The target is a bacterial nucleotidyltransferase: MNHLEKLVRQYYQWRGYIVRGNVRVGALEQGGWSGELDIVAYHPYSDHLIHLEPSIDTHTWEEREIRFQRKFEAGRRYIHRDIFPWLAETTPLEQVAILVSATRRELGGGRVVSIDEFVDMVKEAVLRCGPLCRSAIPEEYDLLRTLQLALCGYRRVAAGKRESWNLIG

The starting binder is a nanobody, numbered sequentially along its chain: EVQLVESGGGLVQAGGSLGLSCSASGLTLSKYSVGWYRQAPGKQREFVARILGSGFTFYADTVKGRFTISRDNAKNTVYLQMNSLKPEDTAVYYCSSRVSRSRTYWGQGTLVTVSS

Backbone model:
């Protein structure tokens, strides 16, 4: 599991989604699987079902279309059957590719957002928590908690005027 | 035209019970997820309970064990049975159904007041 995938998974878990990651779907009679889905998440409070495929690839859009078409078709076919069988088939599915760029906004029947756009959304949500000492993000979300410290500080109290200095590297 | 209409709200003493109904026209509730939400004065709307088309249910932690969501397919109606009511349960209660990625229907709301 790469760093981007871990961040995406932690974000949705923190936001109250039931998250399944790196799931194999469409078991074949002879063994093996029809596909693997990176992140599938359901939020009971908003009735929101989302399938996310984060990637740092530098492929052409044509190469991406083939790959993501297969991923998203596997999601449309197997999520209700294999991942969340307790969801009704009428539950709407949102499918999102998170890529290094979003010069195209559609891919394989899913929506494209850039990594920068996704991270901006995460930062906005983390900023609403404020300094770590007041409303700390739970420790199991270590990437988000570190981001909270970086964005909001630990205490963020005006201690008076200070000169800047560089003591540690 | 899709309409969701809540009913059954009223004044009840703490420890009491109250049953809410959500009736639908223009929408078959057994095919879709139906959720109950509530909003107290000065607070954000919050999730209460959900019943899926499959019959599977979810509850907010604050109501689990006290509230029961159910559905009567013949009447096209979803119910919220609220037991052991507390003053903090005082709110306007809404039912809602999401039928597509971009379309969610809401009822007008029914007021529940729990006195101490």
């Amino acid at each position: 599991m790469n760093h981007l995938e871990k961040l995406v998974r932690q974000y949705y878990q923190w936001r109250g989604y039931i998250v399944r990651g790196n799931v194999r779907v469409g078991a074949l009679e002879q063994g093996g699987w029809s596909g693997e889905l990176d992140i599938v998440a359901y939020h009971p409070y908003s009735d929101h079902l989302i399938h996310l495929e984060p990637s740092i690839d530098t492929h052409t859009w044509e190469e991406r279309e083939i790959r993501f078409q297969r991923k998203f078709e596997a999601g449309r076919r197997y999520i209700h059957r294999d991942i969340f069988p307790w969801l009704a088939e009428t539950t709407p599915l949102e499918q999102v590719a998170i890529l290094v760029s979003a010069t195209r906004r559609e891919l394989g029947g899913g929506r494209v957002v850039s990594i920068d756009e996704f991270v901006d959304m995460v930062k906005e949500a983390v900023l609403r928590c404020g300094p770590l000492c007041r409303s700390a993000i739970p420790e199991e979300y270590d990437l988000l908690r570190t981001l909270q410290l970086a964005l909001c500080g630990y205490r963020r109290v005006a201690a008076g005027k200070r000169e800047s200095w560089n003591l540690i590297g | 035209e899709v309409q969701l209409v809540e009913s059954g709200g009223g004044l009840v003493q703490a420890g009491g019970s109250l049953g809410l109904s959500c009736s639908a026209s223009g929408l078959t509730l057994s095919k879709y997820s139906v959720g109950w939400y509530r909003q107290a004065p000065g607070k954000q709307r919050e999730f209460v309970a959900r019943i899926l088309g499959s019959g599977f249910t979810f509850y907010a932690d604050t109501v689990k064990g006290r509230f029961t969501i159910s559905r009567d397919n013949a009447k096209n109606t979803v119910y919220l049975q609220m037991n052991s009511l507390k003053p903090e349960d005082t709110a306007v209660y809404y039912c809602s159904s999401r039928v597509s990625r971009s379309r969610t229907y809401w009822g007008q709301g029914t007021l529940v007041t729990v006195s101490s």

All structures and outcomes described here come from computation, and none has been measured.

## Candidate 1: S33A

S33A is predicted to reduce target engagement relative to the starting design. In the binder's CDR1 loop, S33 hydrogen-bonds to the target's D47, whereas alanine only grazes that residue. The change removes just a hydroxyl, which suggests that this acidic spot on the target benefits from a polar partner. The starting design remains the current lead.

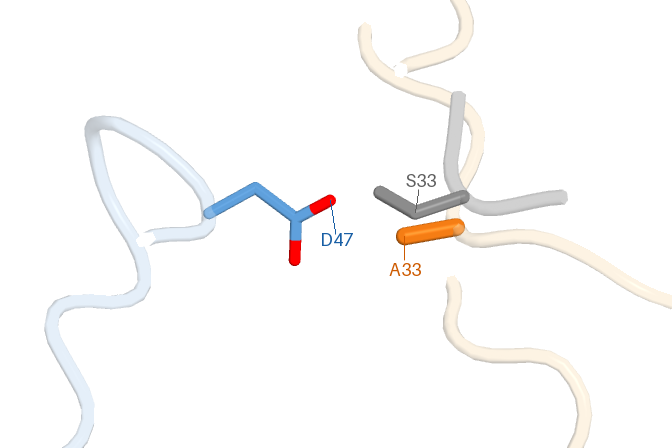
S33A beside target D47, with the old side chain in gray, the new one in orange and the target residue in blue. The close-ups each come from a single predicted structure, whose polar contacts are dashed; the text counts only contacts that most of the models share.

## Candidate 2: S100P

Modelled binding under S100P is severely impaired. This CDR3 serine lightly touches target P92, while proline rests against target T90. Binder R98 gains contact with P92, but binder R50 loses its hydrogen bond to the backbone of target Y45, and binder R101 leaves target L93. Proline restricts the backbone, so it may reshape the loop and disturb contacts well beyond its own position.

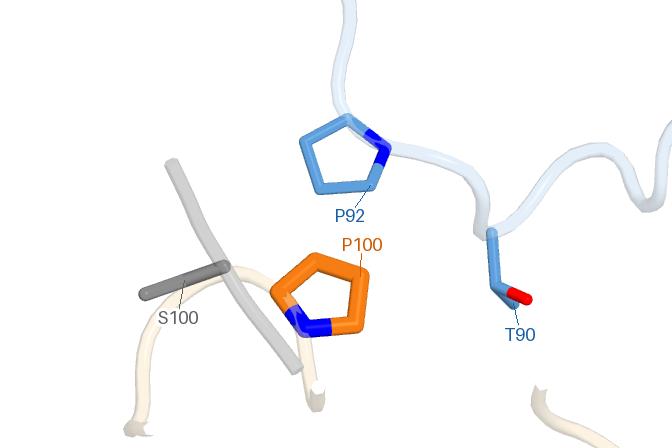
S100P with target T90 and P92.

## Candidate 3: L52H

With L52H, the binder is predicted to hold the target more tightly. The CDR2 leucine lies against target W86 and L87. Histidine keeps the L87 contact, packs against target Y42, and hydrogen-bonds to both Y42 and the backbone of target A88. A ring that reaches Y42 seems to suit this site, even though binder R101 loses contact with target L93. L52H is carried forward.

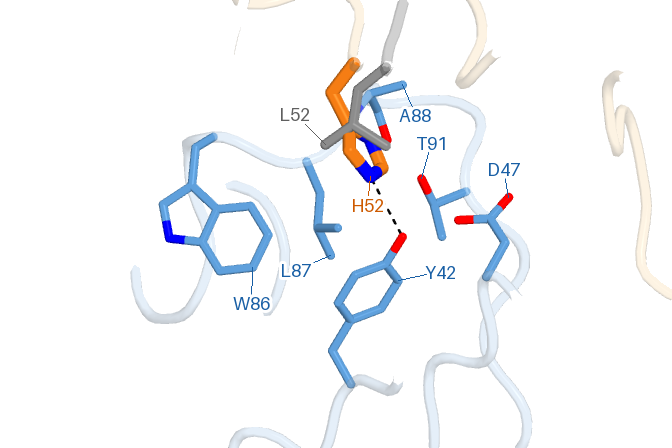
L52H among target Y42, W86, L87 and A88.

## Candidate 4: S33N

Once S33N is added, binding is expected to increase over the current lead. With H52 in place, binder S33 only brushes target D47 and A88. The longer asparagine packs against D47 and hydrogen-bonds to target D47, T91 and the backbone of A88. An amide can both donate and accept hydrogen bonds, which probably lets it link these partners.

Nearby, binder G53 and S54 gain backbone-to-backbone bonds with target W86. Binder H52 gains packing against W86 but gives up its A88 bond, and binder F58 leaves target Y42. The current lead now carries L52H and S33N.

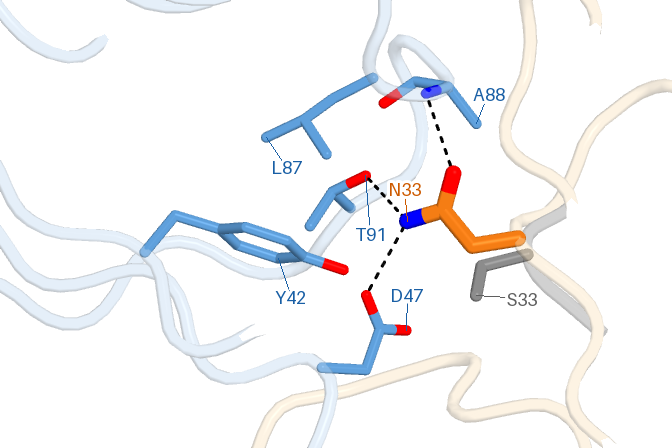
S33N with target D47, A88 and T91.

## Candidate 5: K31R

The computed outcome of K31R is about level with the current lead. This CDR1 position hydrogen-bonds to target T90 through its own backbone, and arginine does the same. Exchanging one long, positive side chain for another leaves that bond intact, which likely explains the indifference. The lead keeps K31.

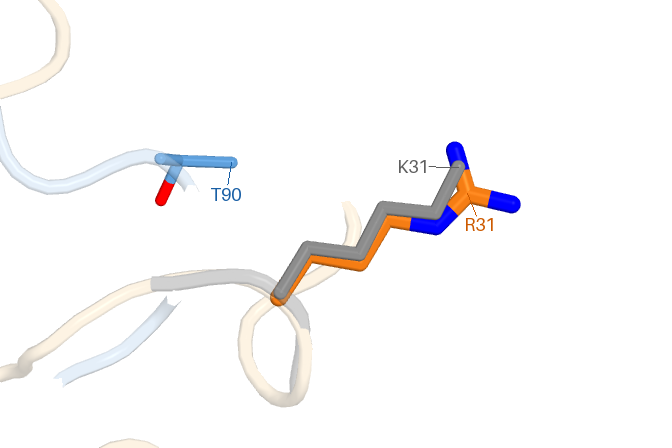
K31R beside target T90.

## Candidate 6: Y32Q

The predicted effect of Y32Q is weaker target engagement. Y32, in the binder's CDR1, sits against target T90, while glutamine makes only glancing contact with T90 and target A88. A flexible amide is apparently a poor substitute for the broad surface of an aromatic ring.

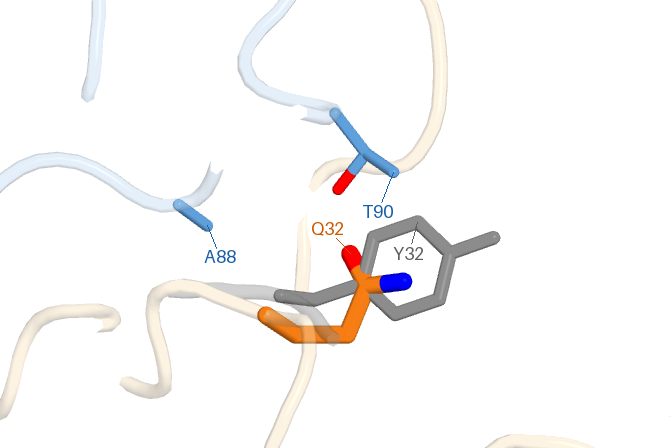
Y32Q with target A88 and T90.

## Candidate 7: G53I

Under G53I, predicted binding is greatly impaired. The CDR2 glycine makes a backbone-to-backbone hydrogen bond with target W86. Isoleucine packs against target L87 and A88 instead, and the neighboring binder S54 also loses its backbone-to-backbone bond with W86. Isoleucine branches right beside the main chain and may keep the loop from adopting the shape these bonds need.

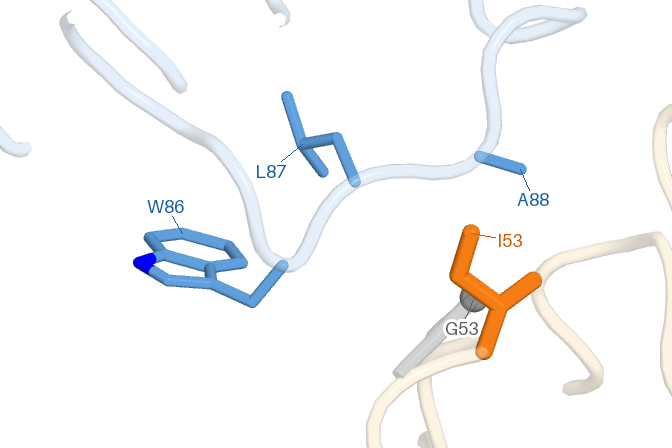
G53I with target W86, L87 and A88.

## Candidate 8: N33D

With N33D, the binder is expected to bind far less tightly. Binder N33 links target D47, T91 and A88, but the variant cannot be placed reliably on the target, so its contacts are unknown. Aspartate has nearly the shape of asparagine, yet its side chain is negative and cannot donate hydrogen bonds. Repulsion from D47 is a plausible cause.

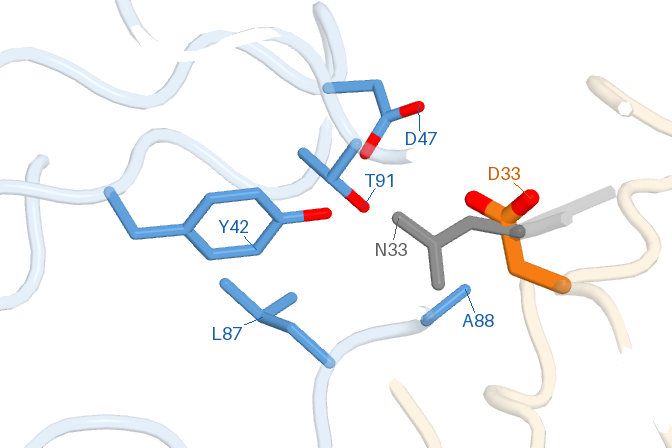
N33D with target D47, A88 and T91.

## Candidate 9: Y59D, V99N and R101G

When Y59D, V99N and R101G are combined, binding is expected to decrease. In the binder's CDR2, position 59 loses a faint contact with target Y45. In CDR3, position 99 skims target T90 and P92 both before and after, while glycine gives up the packing of R101 against target P92, L93 and E94. Binder R98 gains packing against target D47. The loss at 101 is the most visible cost, although the three changes cannot be judged separately.

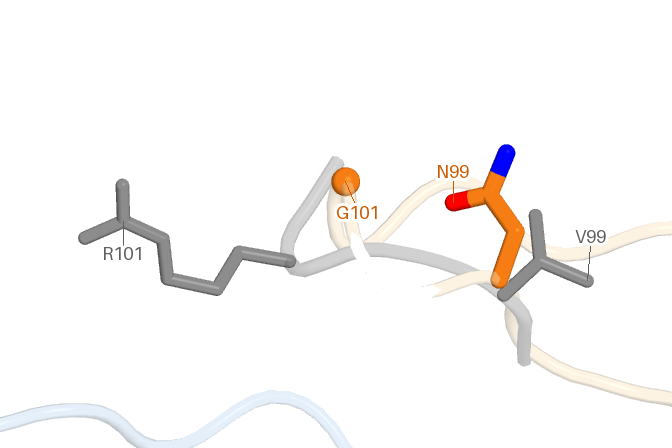
R101G and V99N, with the old binder laid onto the new pose and no target residue close enough to draw.

## Candidate 10: Y32K

Against the current lead, the computed result of Y32K is strongly negative. Lysine scarcely reaches target A88 and T90, so the tyrosine's packing against T90 is gone. Binder K31 also loses its backbone hydrogen bond to T90. That additional loss may be why lysine fares worse than glutamine at this position.

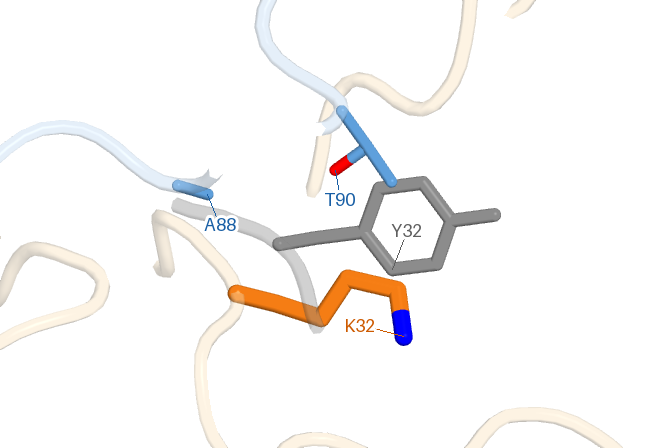
Y32K with target A88 and T90.

## Candidate 11: N33Q, F58Y and R101Y

Together, N33Q, F58Y and R101Y sharply reduce predicted target engagement. In the current lead, binder N33 bonds to target D47, T91 and A88, binder F58 in CDR2 lies against target I18, P44 and W86, and binder R101 covers target P92, L93 and E94. The variant has no dependable modelled arrangement to compare with these. Glutamine may be too long for the asparagine's network, but either tyrosine could also be responsible.

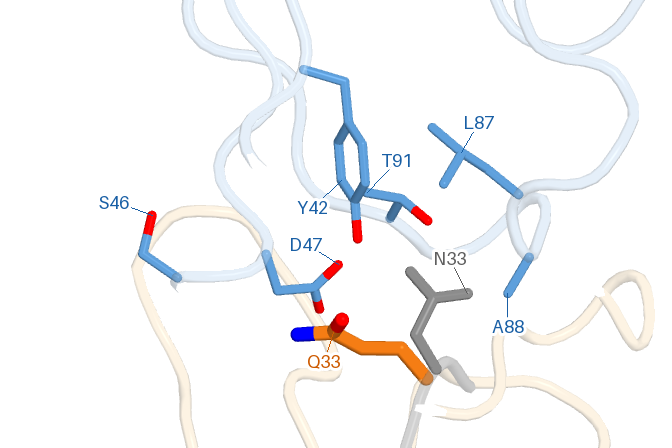
N33Q, with the variant laid onto the earlier design's pose, near target D47, A88 and T91.

## Candidate 12: H52F, G53V and R98F

Modelled binding under H52F, G53V and R98F is heavily impaired. Binder F52 retains the histidine's packing against target Y42, W86 and L87, without the hydrogen bond to Y42. Binder V53 touches target A88, but positions 53 and 54 both lose their backbone-to-backbone bonds with W86. In CDR3, R98F trades a hydrogen bond to the backbone of target D47 and contact with target P92 for packing against D47.

Binder R50 also loses its bond to the backbone of target Y45, and binder F58 shifts from target I18 to Y45. The loss of hydrogen bonds across the interface probably matters, though no single change can be blamed.

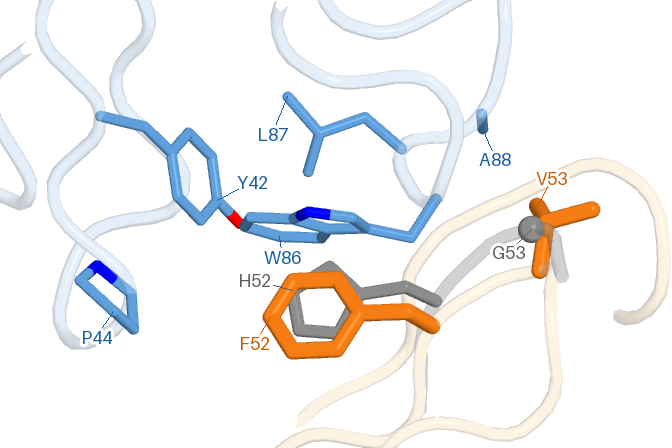
H52F and G53V with target Y42, W86, L87 and A88.

## Candidate 13: N33G

With N33G, the binder is predicted to grip the target less tightly. Glycine gives up the asparagine's hydrogen bonds and keeps only a trace of contact with target A88. Its neighbors adjust: binder R50 forms a salt bridge with target D47, and binder H52 bonds to D47 and the A88 backbone while leaving target W86. These substitutes seem to compensate only in part.

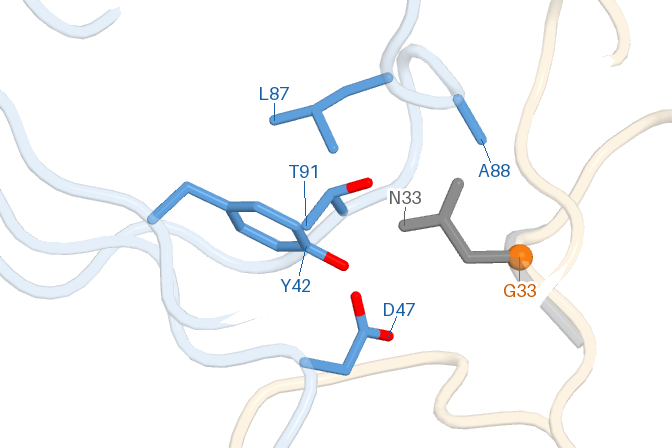
N33G with target D47, A88 and T91.

## Candidate 14: H52F, R101L and T104E

Once H52F, R101L and T104E are introduced, binding is expected to rise above the current lead. Binder F52 packs against target Y42, W86 and L87, dropping the histidine's hydrogen bond to Y42. Binder L101 covers target P92, L93 and E94, as arginine does. Position 104 in CDR3 has no lasting target contact before or after. Binder F58 gains target Y45 and loses target I18 and W86.

Nonpolar side chains at 52 and 101 may better match these largely hydrophobic patches, but the contacts do not reveal which change helps. The result does suggest that H52F alone does not account for candidate 12. All three changes join the current lead.

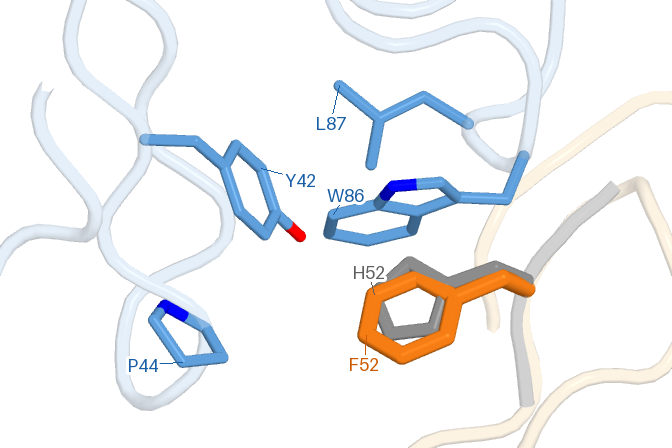
H52F with target Y42, P44, W86 and L87.

## Candidate 15: G53L

The computed outcome of G53L is roughly flat. In the current lead, binder G53 only skims target W86, L87 and A88. Leucine packs against all three and makes its own backbone-to-backbone bond with W86, and the binder's framework residue F47 gains contact with target P44. In exchange, binder S54 loses its hydrogen bonds and packing with W86, so gains and losses may cancel.

Leucine branches farther from the backbone than isoleucine or valine, which could make it easier to accommodate, although those variants also differ elsewhere. The lead keeps G53.

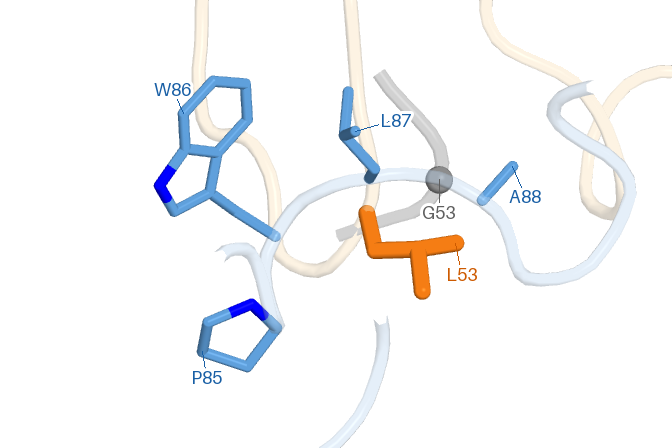
G53L with target P85, W86, L87 and A88.

## Candidate 16: K31T, S54G and L101R

The predicted effect of K31T, S54G and L101R is reduced engagement. Binder T31 preserves the backbone bond to target T90. In CDR2, S54 packs against target W86 and bonds to its backbone through both main chain and side chain, whereas glycine hardly touches it. Binder R101 gains a salt bridge with target E94 and keeps target P92, but loses target L93. The weakened hold on W86 is a likely contributor, though it is not tested alone, and the new salt bridge does not rescue the combination.

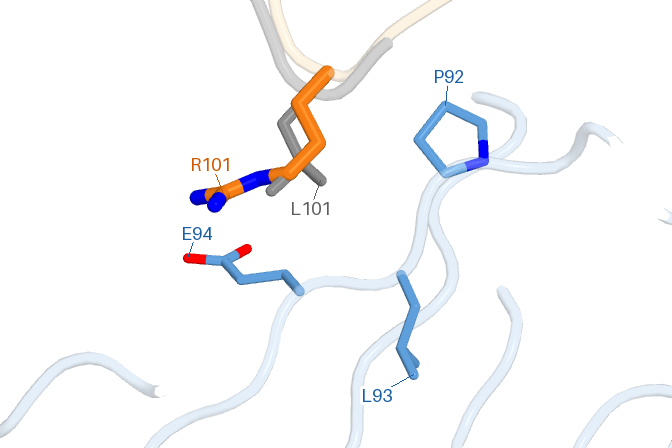
L101R with target P92, L93 and E94.

## Candidate 17: R98K

Predicted binding is essentially preserved under R98K. Like the CDR3 arginine, lysine hydrogen-bonds to the backbone of target D47 and rests against target P92. It adds a bond to the backbone of target S46, with no evident benefit. Either long, positive hydrogen-bond donor seems able to fill this role, and the lead keeps R98.

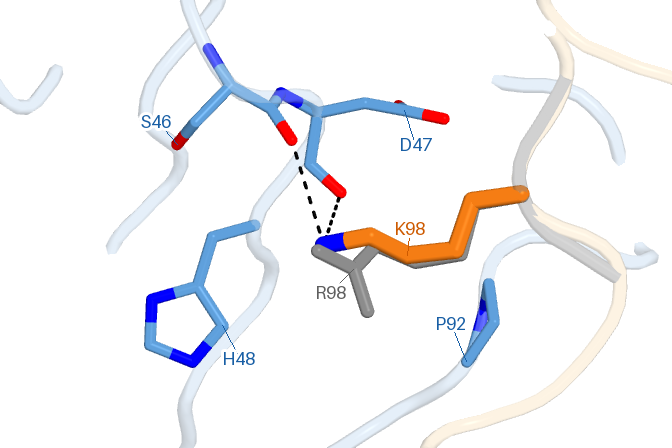
R98K with target S46, D47, H48 and P92.

## Candidate 18: Y32F

With Y32F, the binder is predicted to bind about as tightly as the current lead. Phenylalanine sits against target T90 just as tyrosine does. Read alongside the glutamine and lysine variants, this suggests that the ring matters and the hydroxyl is dispensable. The lead keeps Y32.

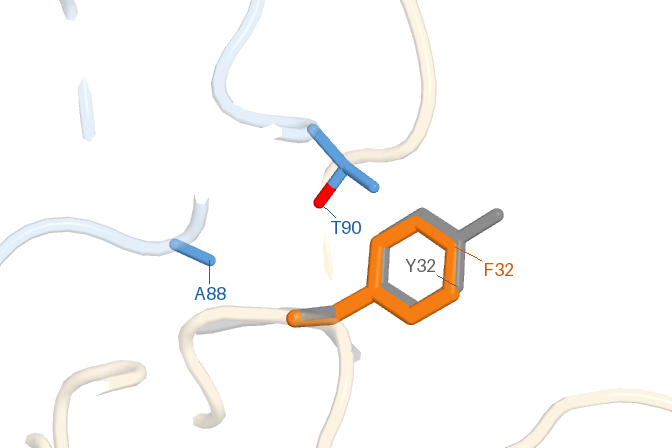
Y32F with target A88 and T90.

## What the predictions favor

The best design overall is candidate 14, which carries S33N, L52F, R101L and T104E relative to the start. It is predicted to bind far better than the starting design, and its interface is modelled with confidence.

Its sequence is: EVQLVESGGGLVQAGGSLGLSCSASGLTLSKYNVGWYRQAPGKQREFVARIFGSGFTFYADTVKGRFTISRDNAKNTVYLQMNSLKPEDTAVYYCSSRVSLSREYWGQGTLVTVSS

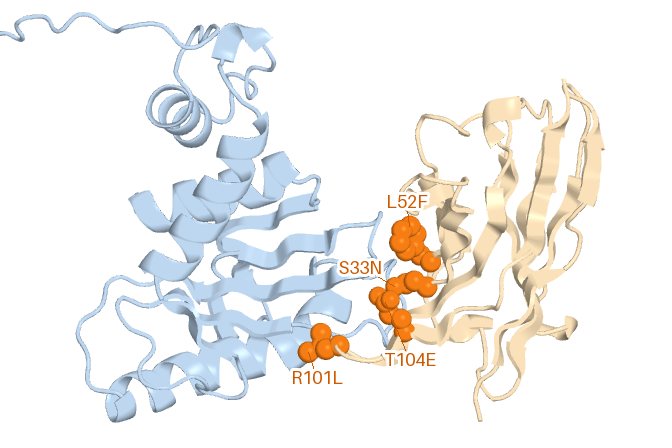
The whole final complex, with the target in pale blue, the binder in pale orange and the side chains that differ from the start as orange spheres.

The predictions favor a binder that combines a precise polar contact at target D47 with packing and backbone hydrogen bonds along the surrounding loops. At binder position 33, asparagine is the best residue tried, linking target D47, T91 and A88. Binder position 32 needs an aromatic ring against target T90, while position 31 works through its backbone and tolerates arginine.

In CDR2, the models favor a ring at 52 against target Y42, W86 and L87, glycine or leucine at 53, and backbone hydrogen bonding to W86, which S54 supplies in the best design. In CDR3, they accept arginine or lysine at 98 for the backbone of target D47. Leucine at 101 covers target P92, L93 and E94, although its benefit cannot be separated from those of binder F52 and E104. Binder Y37, F47, R50 and F58 hold the target's P44 and Y45 region, but none is changed alone, so their preferences remain open.

The predictions argue against a negative charge or a very small side chain at binder position 33, a flexible polar residue at 32, and proline at 100. They also disfavor isoleucine at 53 and, less certainly, valine there or glycine at 54 and 101. Extra packing tends to be a poor trade when it costs hydrogen bonds to this target's backbone and supplies none in their place.